A phenylalanine on a short helix, with an aspartate directly beside it, marks the surface that a nanobody is designed to recognize on this S24 family peptidase from Intrasporangiaceae. Loops carrying glycines and charged side chains lie around it. All structures and effects on binding described here are computed, and none is measured.

Target: MIVPALVRVRGRSMLPTYREGDVLLVLRGLAPRPGRAHVVDLPPDAHGRPRPLAVKRVTGPDPDDPTRWWLDTDNPGEGVTSFDVGSVPRSAVRAVVLGLVRRPLG

Starting nanobody: QVQLVESGGGLVQAGGSLRLSCAASGITFSYYSMAWYRQDPGKQRALVARIGSKGYIYYDDSVKGRFTISRDNAKNTVHLQMNSLKPEDTAVYYCNAFDIDTEEHYWGQGTQVTVSS

Folding the sequences together gives this model.
């Protein structure tokens, strides 16, 4: 079942595409769409604590395991990506970002 | 307290090589992605190469095939082997540690690399 939702961007990792406070329209229930931003569930931190849901770019399947997906950010060197935690299972790719709905004026 | 100390910079002729080293203290090295950035006068620091705690490696397109990043977790060091150097590689190079839990960046003081034509 495809379900639309709104999410708010936190942090700087998707600059310049999305900024802190941007409200994005997302669709839940779709397969990962390489090249698009997604809402993702990253692996737990080093102490086993769950991480907040995040906005990342899915660049494609992991070449070493095509059932898993590679995550990146638009702002090089910012944010946790597959570079840090490896590829993620499909179940961790929660929603496809369709686009920006609202950007706070300041 | 996190401390990063770079070494290995200097003056070299075009086509030459340098090996940059970064010694890290005050961190559990395995929890960090390590990187080299460069800074040109009047510009922001730009990522040159990264090596993750899991061994994944990224290179900026301008250095692929010429630079090699490596890390030694036992010695808490990261290295950048810079081969086939060009005058446009001239910059201050900074070691960077990225804490993948807190998403904080830590920086060394930088080491000057100057490549003469």
């Amino acid at each position: 079942m495809i379900v639309p939702a709104l999410v708010r961007v936190r942090g700087r990792s998707m600059l310049p595409t999305y900024r802190e406070g941007d409200v994005l329209l997302v669709l839940r229930g779709l397969a990962p769409r390489p090249g698009r931003a997604h809402v993702v569930d990253l692996p737990p931190d080093a102490h086993g604590r769950p991480r907040p849901l995040a906005v990342k770019r899915v660049t494609g399947p992991d070449p070493d395991d095509p059932t898993r997906w590679w995550l990146d950010t638009d702002n090089p060197g910012e944010g946790v990506t597959s570079f840090d935690v490896g590829s993620v299972p499909r179940s961790a790719v929660r929603a496809v970002v369709l686009g920006l709905v609202r950007r706070p004026l300041g | 307290q996190v401390q990063l100390v770079e070494s290995g910079g200097g003056l070299v002729q075009a086509g030459g090589s340098l090996r940059l080293s970064c010694a890290a203290s005050g961190i559990t090295f395995s929890y960090y992605s390590m990187a080299w950035y460069r800074q040109d006068p009047g510009k922001q620091r730009a990522l040159v190469a990264r090596i993750g705690s899991k061994g994944y490696i990224y290179y900026d397109d301008s250095v692929k095939g010429r630079f090699t990043i490596s890390r030694d977790n036992a010695k808490n060091t990261v290295h950048l082997q810079m081969n086939s150097l060009k005058p446009e590689d001239t910059a201050v190079y900074y070691c960077n540690a990225f804490d993948i839990d807190t998403e904080e960046h830590y920086w060394g003081q930088g080491t000057q690399v100057t490549v003469s034509s």

Numbering runs sequentially along each chain, without an antibody scheme. At the start, the nanobody's CDR2 faces the target's Trp70 and the helix bearing Phe83 and Asp84. CDR3 spans two target loops, from Asp45 to Arg51 and from Pro76 to Val80.

The first trial, K54P in CDR2, gives stronger predicted binding and becomes the running best. The lysine lies against the target's Asp84 and Val85, whereas proline keeps only Asp84. Nearby, the binder's Arg50 leaves target Phe83 and gains hydrogen bonds to the backbone of Gly77 and Gly79. Proline restricts its own backbone, so it may help by settling the shape of the loop.

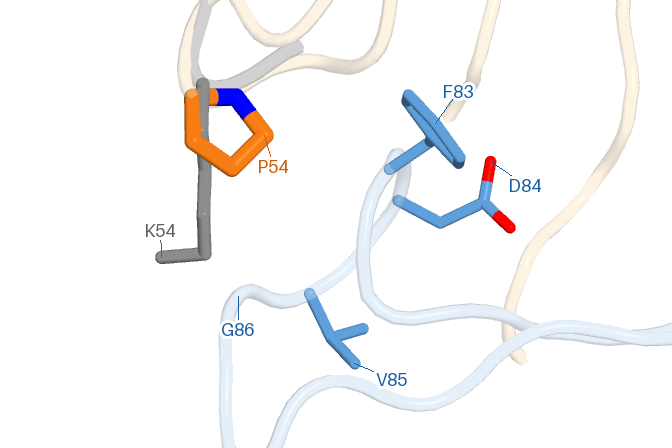
K54P beside target Asp84 and Val85, with the old side chain in gray, the new one in orange and target residues in blue. Each close-up shows one of several predicted models, with close polar atoms joined by dashes; the discussion ignores those that don't recur across predictions.

With Y31N in CDR1, predicted binding is essentially unchanged, and tyrosine stays. Its ring rests on the target's Ala46, which asparagine hardly reaches, suggesting that this contact contributes little.

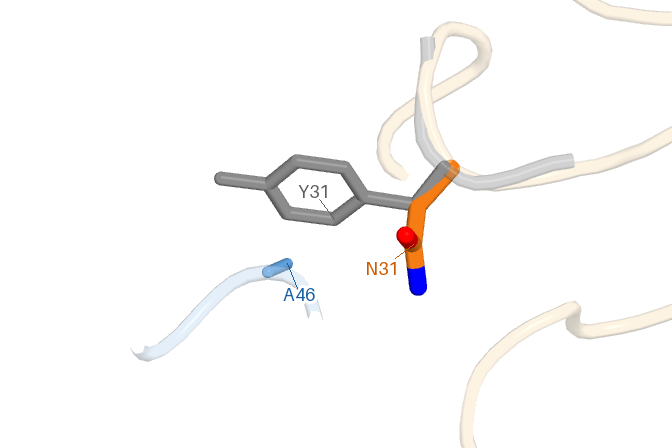
Y31N next to target Ala46.

Y31L/H105D makes predicted binding much weaker and is set aside. Leucine gives up most of the contact with target Ala46, as asparagine does. In CDR3, His105 hydrogen-bonds to the target's Glu78 and the backbone of Gly77, while aspartate finds no lasting partner. Losing those bonds and bringing an acid near Glu78 is the likelier cause, although neither mutation is tested alone.

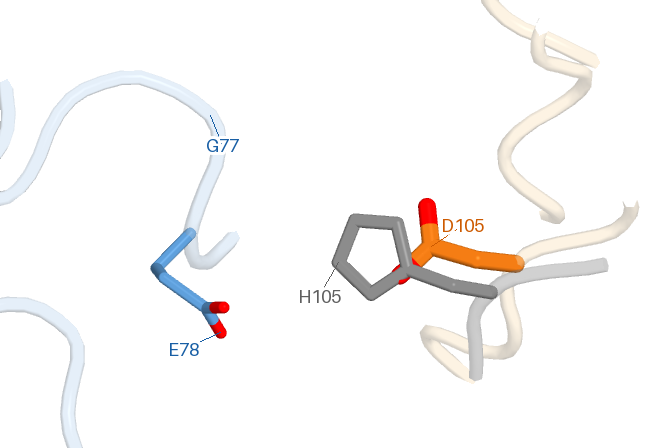
H105D beside target Gly77 and Glu78.

R50Y in CDR2 strengthens predicted binding and is carried forward. Arginine forms a salt bridge with the target's Asp84 and hydrogen-bonds to the backbone of Gly77 and Gly79. Tyrosine trades these for a hydrogen bond to Asp84 and lies against Gly77, Phe83 and Asp84. A ring tipped with a hydroxyl seems well suited to a place where aromatic and acidic residues adjoin.

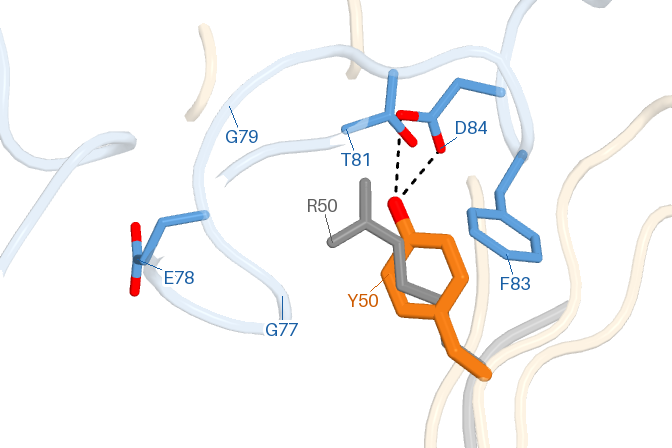
R50Y among target Gly77, Gly79, Phe83 and Asp84.

Predicted binding is far weaker after G52V, so glycine remains. This CDR2 residue only grazes the target's Phe83, and with valine the nanobody cannot be placed reliably. A branched side chain may crowd the helix or disfavor a backbone shape that glycine allows.

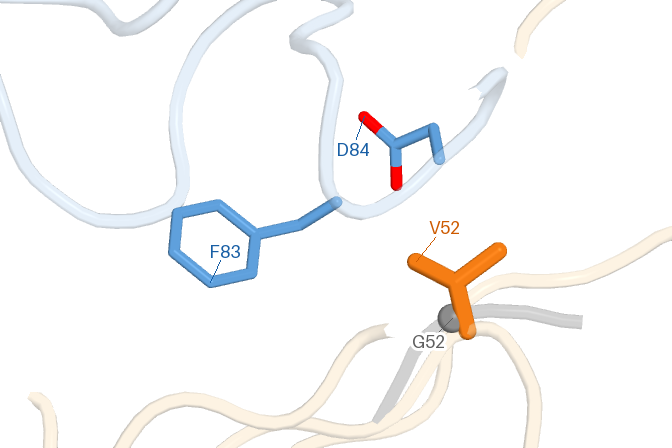
G52V laid onto the earlier design's pose, near target Phe83 and Asp84.

D101S in CDR3 also gives much weaker predicted binding and is dropped. The binder's aspartate touches target Asp45 and Ala46, hydrogen-bonds to the Ala46 backbone and forms a salt bridge with Arg51. Serine lacks the charge and some of the reach for these interactions, but the variant's placement is too uncertain to show what is lost.

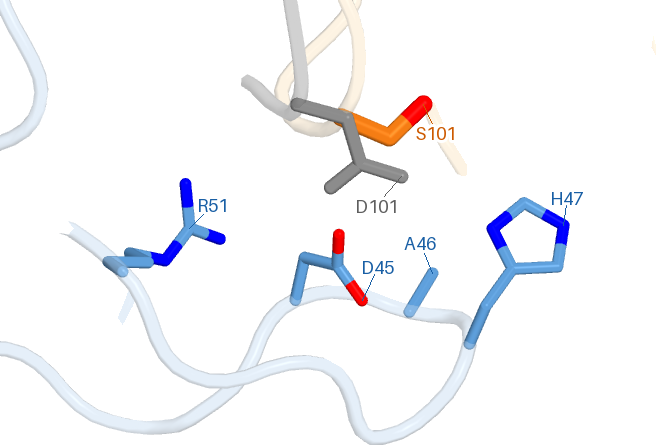
D101S superposed on the earlier pose, with target Asp45, Ala46 and Arg51.

Y50F leaves predicted binding far weaker, and tyrosine is retained. No dependable arrangement of the complex emerges. Since the mutation removes only the hydroxyl, the hydrogen bond to target Asp84 is the probable loss.

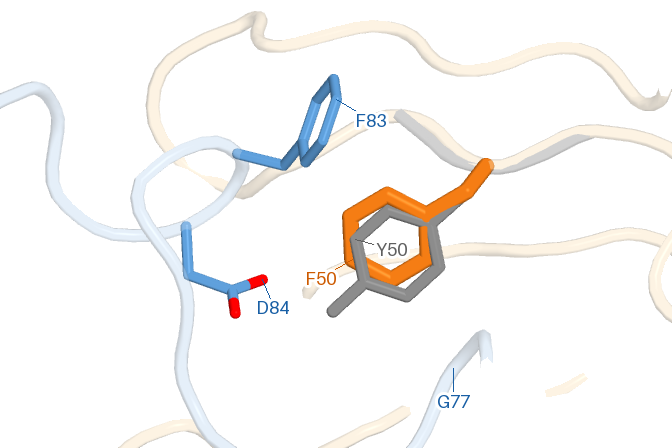
Y50F laid onto the earlier pose, beside target Gly77, Phe83 and Asp84.

The next trial, Y56I, sharply weakens predicted binding and is discarded. The CDR2 tyrosine spreads across the target's Trp70, Phe83 and Gly86, whereas the isoleucine variant has no well-defined position. Hydrophobicity alone apparently cannot replace a broad, flat ring against these aromatic neighbors.

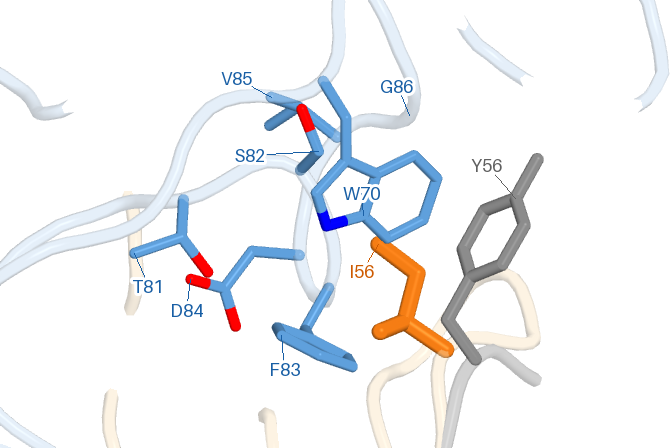
Y56I overlaid on the earlier pose, facing target Trp70, Phe83 and Gly86.

For F98L/D101P, predicted binding is much weaker, and neither mutation is kept. In the running best, Phe98 covers the target's Gly79 and Asp101 engages the target loop bearing Arg51. The variant cannot be positioned with confidence, and the missing ring, the missing charge or proline's constraint on CDR3 could each contribute.

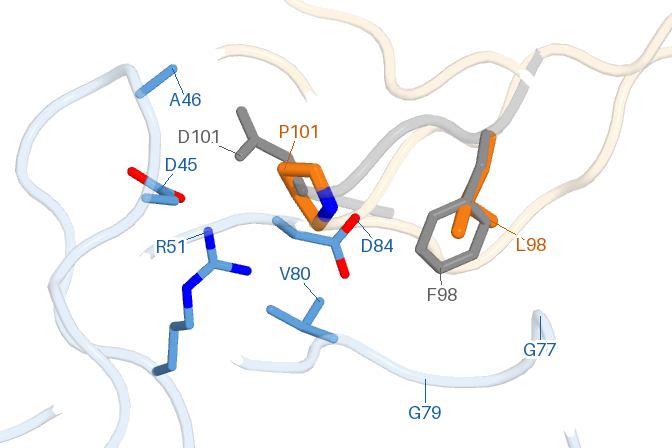
F98L/D101P laid onto the earlier pose, with target Asp45, Arg51, Gly79 and Val80.

F98I on its own yields far weaker predicted binding, so phenylalanine stays. Again the modelled complex is uncertain. The target's Gly79 offers bare backbone, on which a flat ring plausibly sits better than a branched aliphatic group.

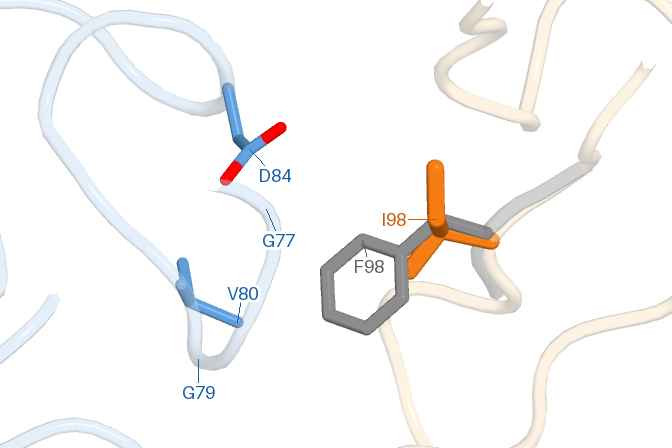
F98I superposed on the earlier pose, near target Gly79, Val80 and Asp84.

G52A/D101R greatly weakens predicted binding and is rejected. The nanobody shifts to a different pose, in which Ala52 just brushes target Leu25 and Arg101 skims target Leu6 and Arg102. The former salt bridge to target Arg51 is gone. Charge repulsion there or crowding in CDR2 could explain the move.

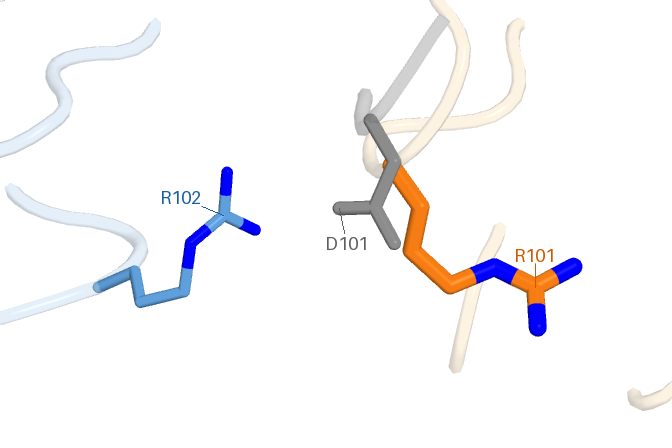
D101R near target Arg102, with the old binder laid onto the new pose.

Y58R/I100V brings stronger predicted binding, and both mutations enter the running best. In CDR2, arginine preserves the tyrosine's contact with target Phe83 and adds a salt bridge to Asp72. In CDR3, valine keeps isoleucine's backbone hydrogen bond to target Arg51 and its contact with Asp84, and also meets Val80. Either mutation, or both, may account for the gain.

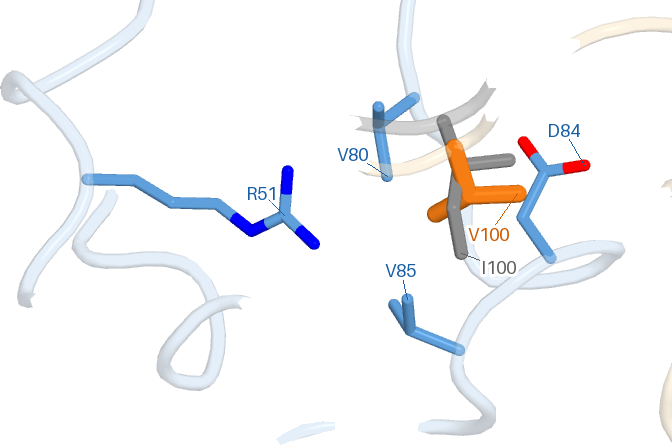
I100V among target Arg51, Val80 and Asp84.

D101A leaves predicted binding about where it was, and aspartate stays. Alanine still touches target Asp45 but loses the bonds to Ala46 and Arg51, while the binder's Tyr31 gains contact with Ala46. Relief of repulsion from Asp45 may offset the losses. Serine should offer that relief too, so the contacts do not explain the contrast, though the two trials start from different designs.

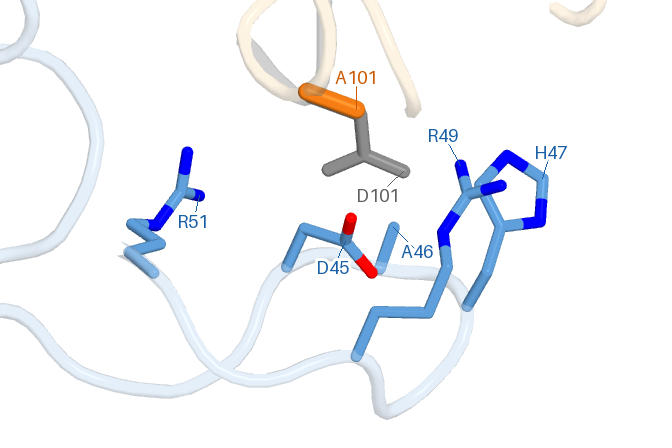
D101A beside target Asp45, Ala46 and Arg51.

Tried again on the current running best, Y50F gives weaker predicted binding and is not adopted. Phenylalanine holds on to the target's Phe83 but loses both the contact and the hydrogen bond with Asp84, which supports a role for the hydroxyl.

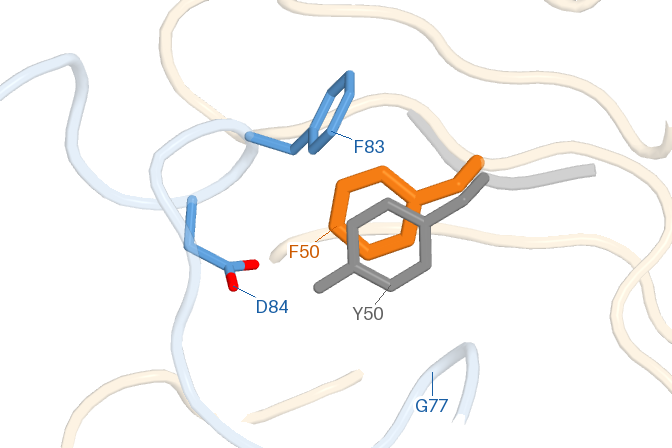
Y50F facing target Phe83 and Asp84.

Predicted binding weakens with R58G, so arginine remains. Glycine forfeits the salt bridge to target Asp72 and nearly all contact with Phe83. Arginine's charged tip and long stem may both be useful, since this mutation removes them together.

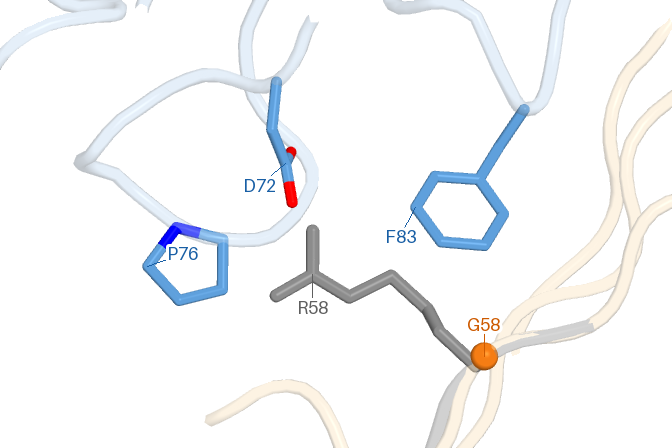
R58G near target Asp72, Pro76 and Phe83.

E103Y in CDR3 results in weaker predicted binding and is left behind. Tyrosine keeps glutamate's contact with target Val80, reaches Gly79 and hydrogen-bonds to Arg51. However, the binder's Phe98 loses target Asp84, its Val100 loses target Val80, and its His105 loses the bond to target Glu78. The bulky ring appears to make its contacts at its neighbors' expense.

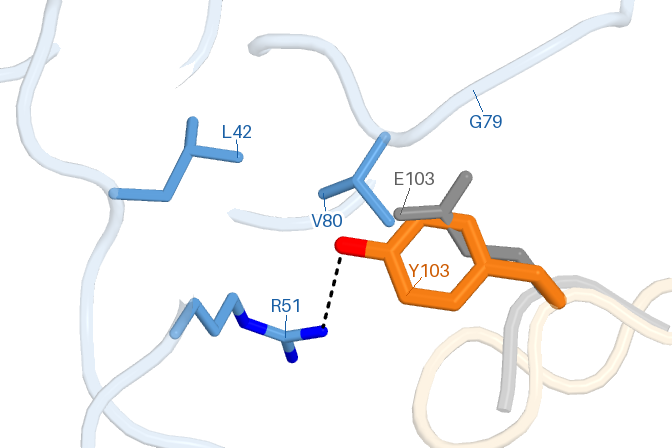
E103Y among target Arg51, Gly79 and Val80.

Y56F makes no appreciable difference to predicted binding, and the running best stands. Both rings contact the target's Trp70, Phe83 and Gly86. Taken with the isoleucine result, this suggests that the ring matters here and the hydroxyl is dispensable.

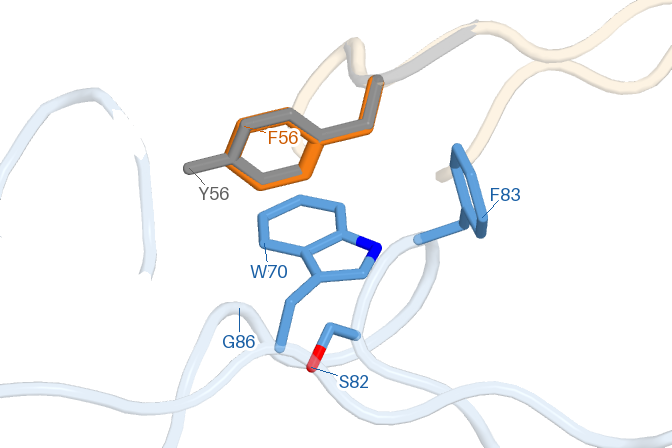
Y56F against target Trp70, Phe83 and Gly86.

After V100T, predicted binding is much the same, and valine is kept. Threonine, similar in shape but polar, retains the backbone bond to target Arg51 and the contact with Asp84, though not with Val80. The binder's Phe98 draws away from target Val80 and Asp84, and its Asp101 exchanges the Arg51 salt bridge for a hydrogen bond to target His47. CDR3 seems able to absorb this rearrangement.

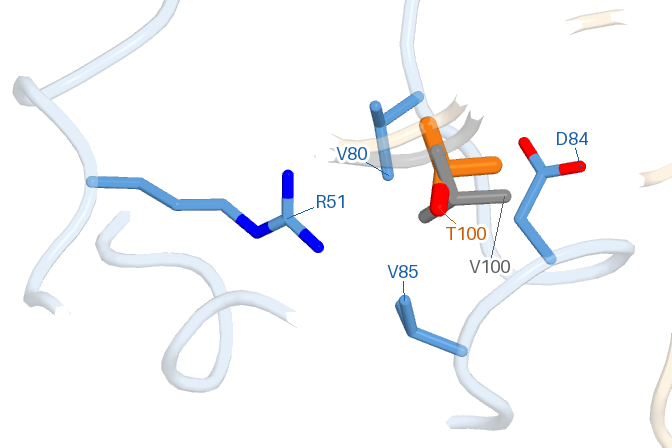
V100T beside target Arg51, Val80 and Asp84.

The best design overall carries R50Y/K54P/Y58R/I100V. Its predicted binding is much stronger than that of the starting nanobody, and its interface is modelled with confidence.

Final nanobody: QVQLVESGGGLVQAGGSLRLSCAASGITFSYYSMAWYRQDPGKQRALVAYIGSPGYIRYDDSVKGRFTISRDNAKNTVHLQMNSLKPEDTAVYYCNAFDVDTEEHYWGQGTQVTVSS

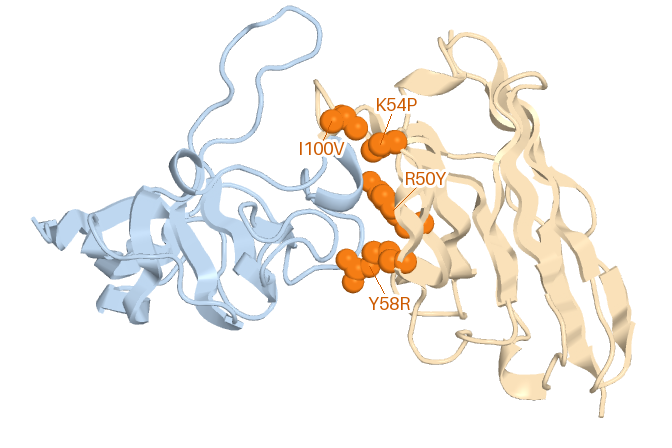
The final complex, with the target in pale blue, the binder in pale orange and the side chains of R50Y/K54P/Y58R/I100V as orange spheres.

The predictions favor a binder whose CDR2 surrounds the target's Phe83 and Asp84. That means tyrosine at binder position 50 to hydrogen-bond to the aspartate, an aromatic ring at 56 against target Trp70 and Phe83, and arginine at 58 to reach target Asp72. Proline at 54 and glycine at 52 probably support the fit of this loop. In CDR3, they favor phenylalanine at 98 over target Gly79, a small branched residue at 100 with its backbone bonded to target Arg51 and, less certainly, histidine at 105 beside target Glu78.

Binder position 31 tolerates asparagine, and 101 accepts alanine in the final design, although the earlier variants with other residues at 101 fare badly. The changes to avoid are added bulk at 52, loss of the hydroxyl at 50 or the side chain at 58, aliphatic replacements for the rings at 56 and 98, and a large ring at 103 that gains contacts while its neighbors lose theirs.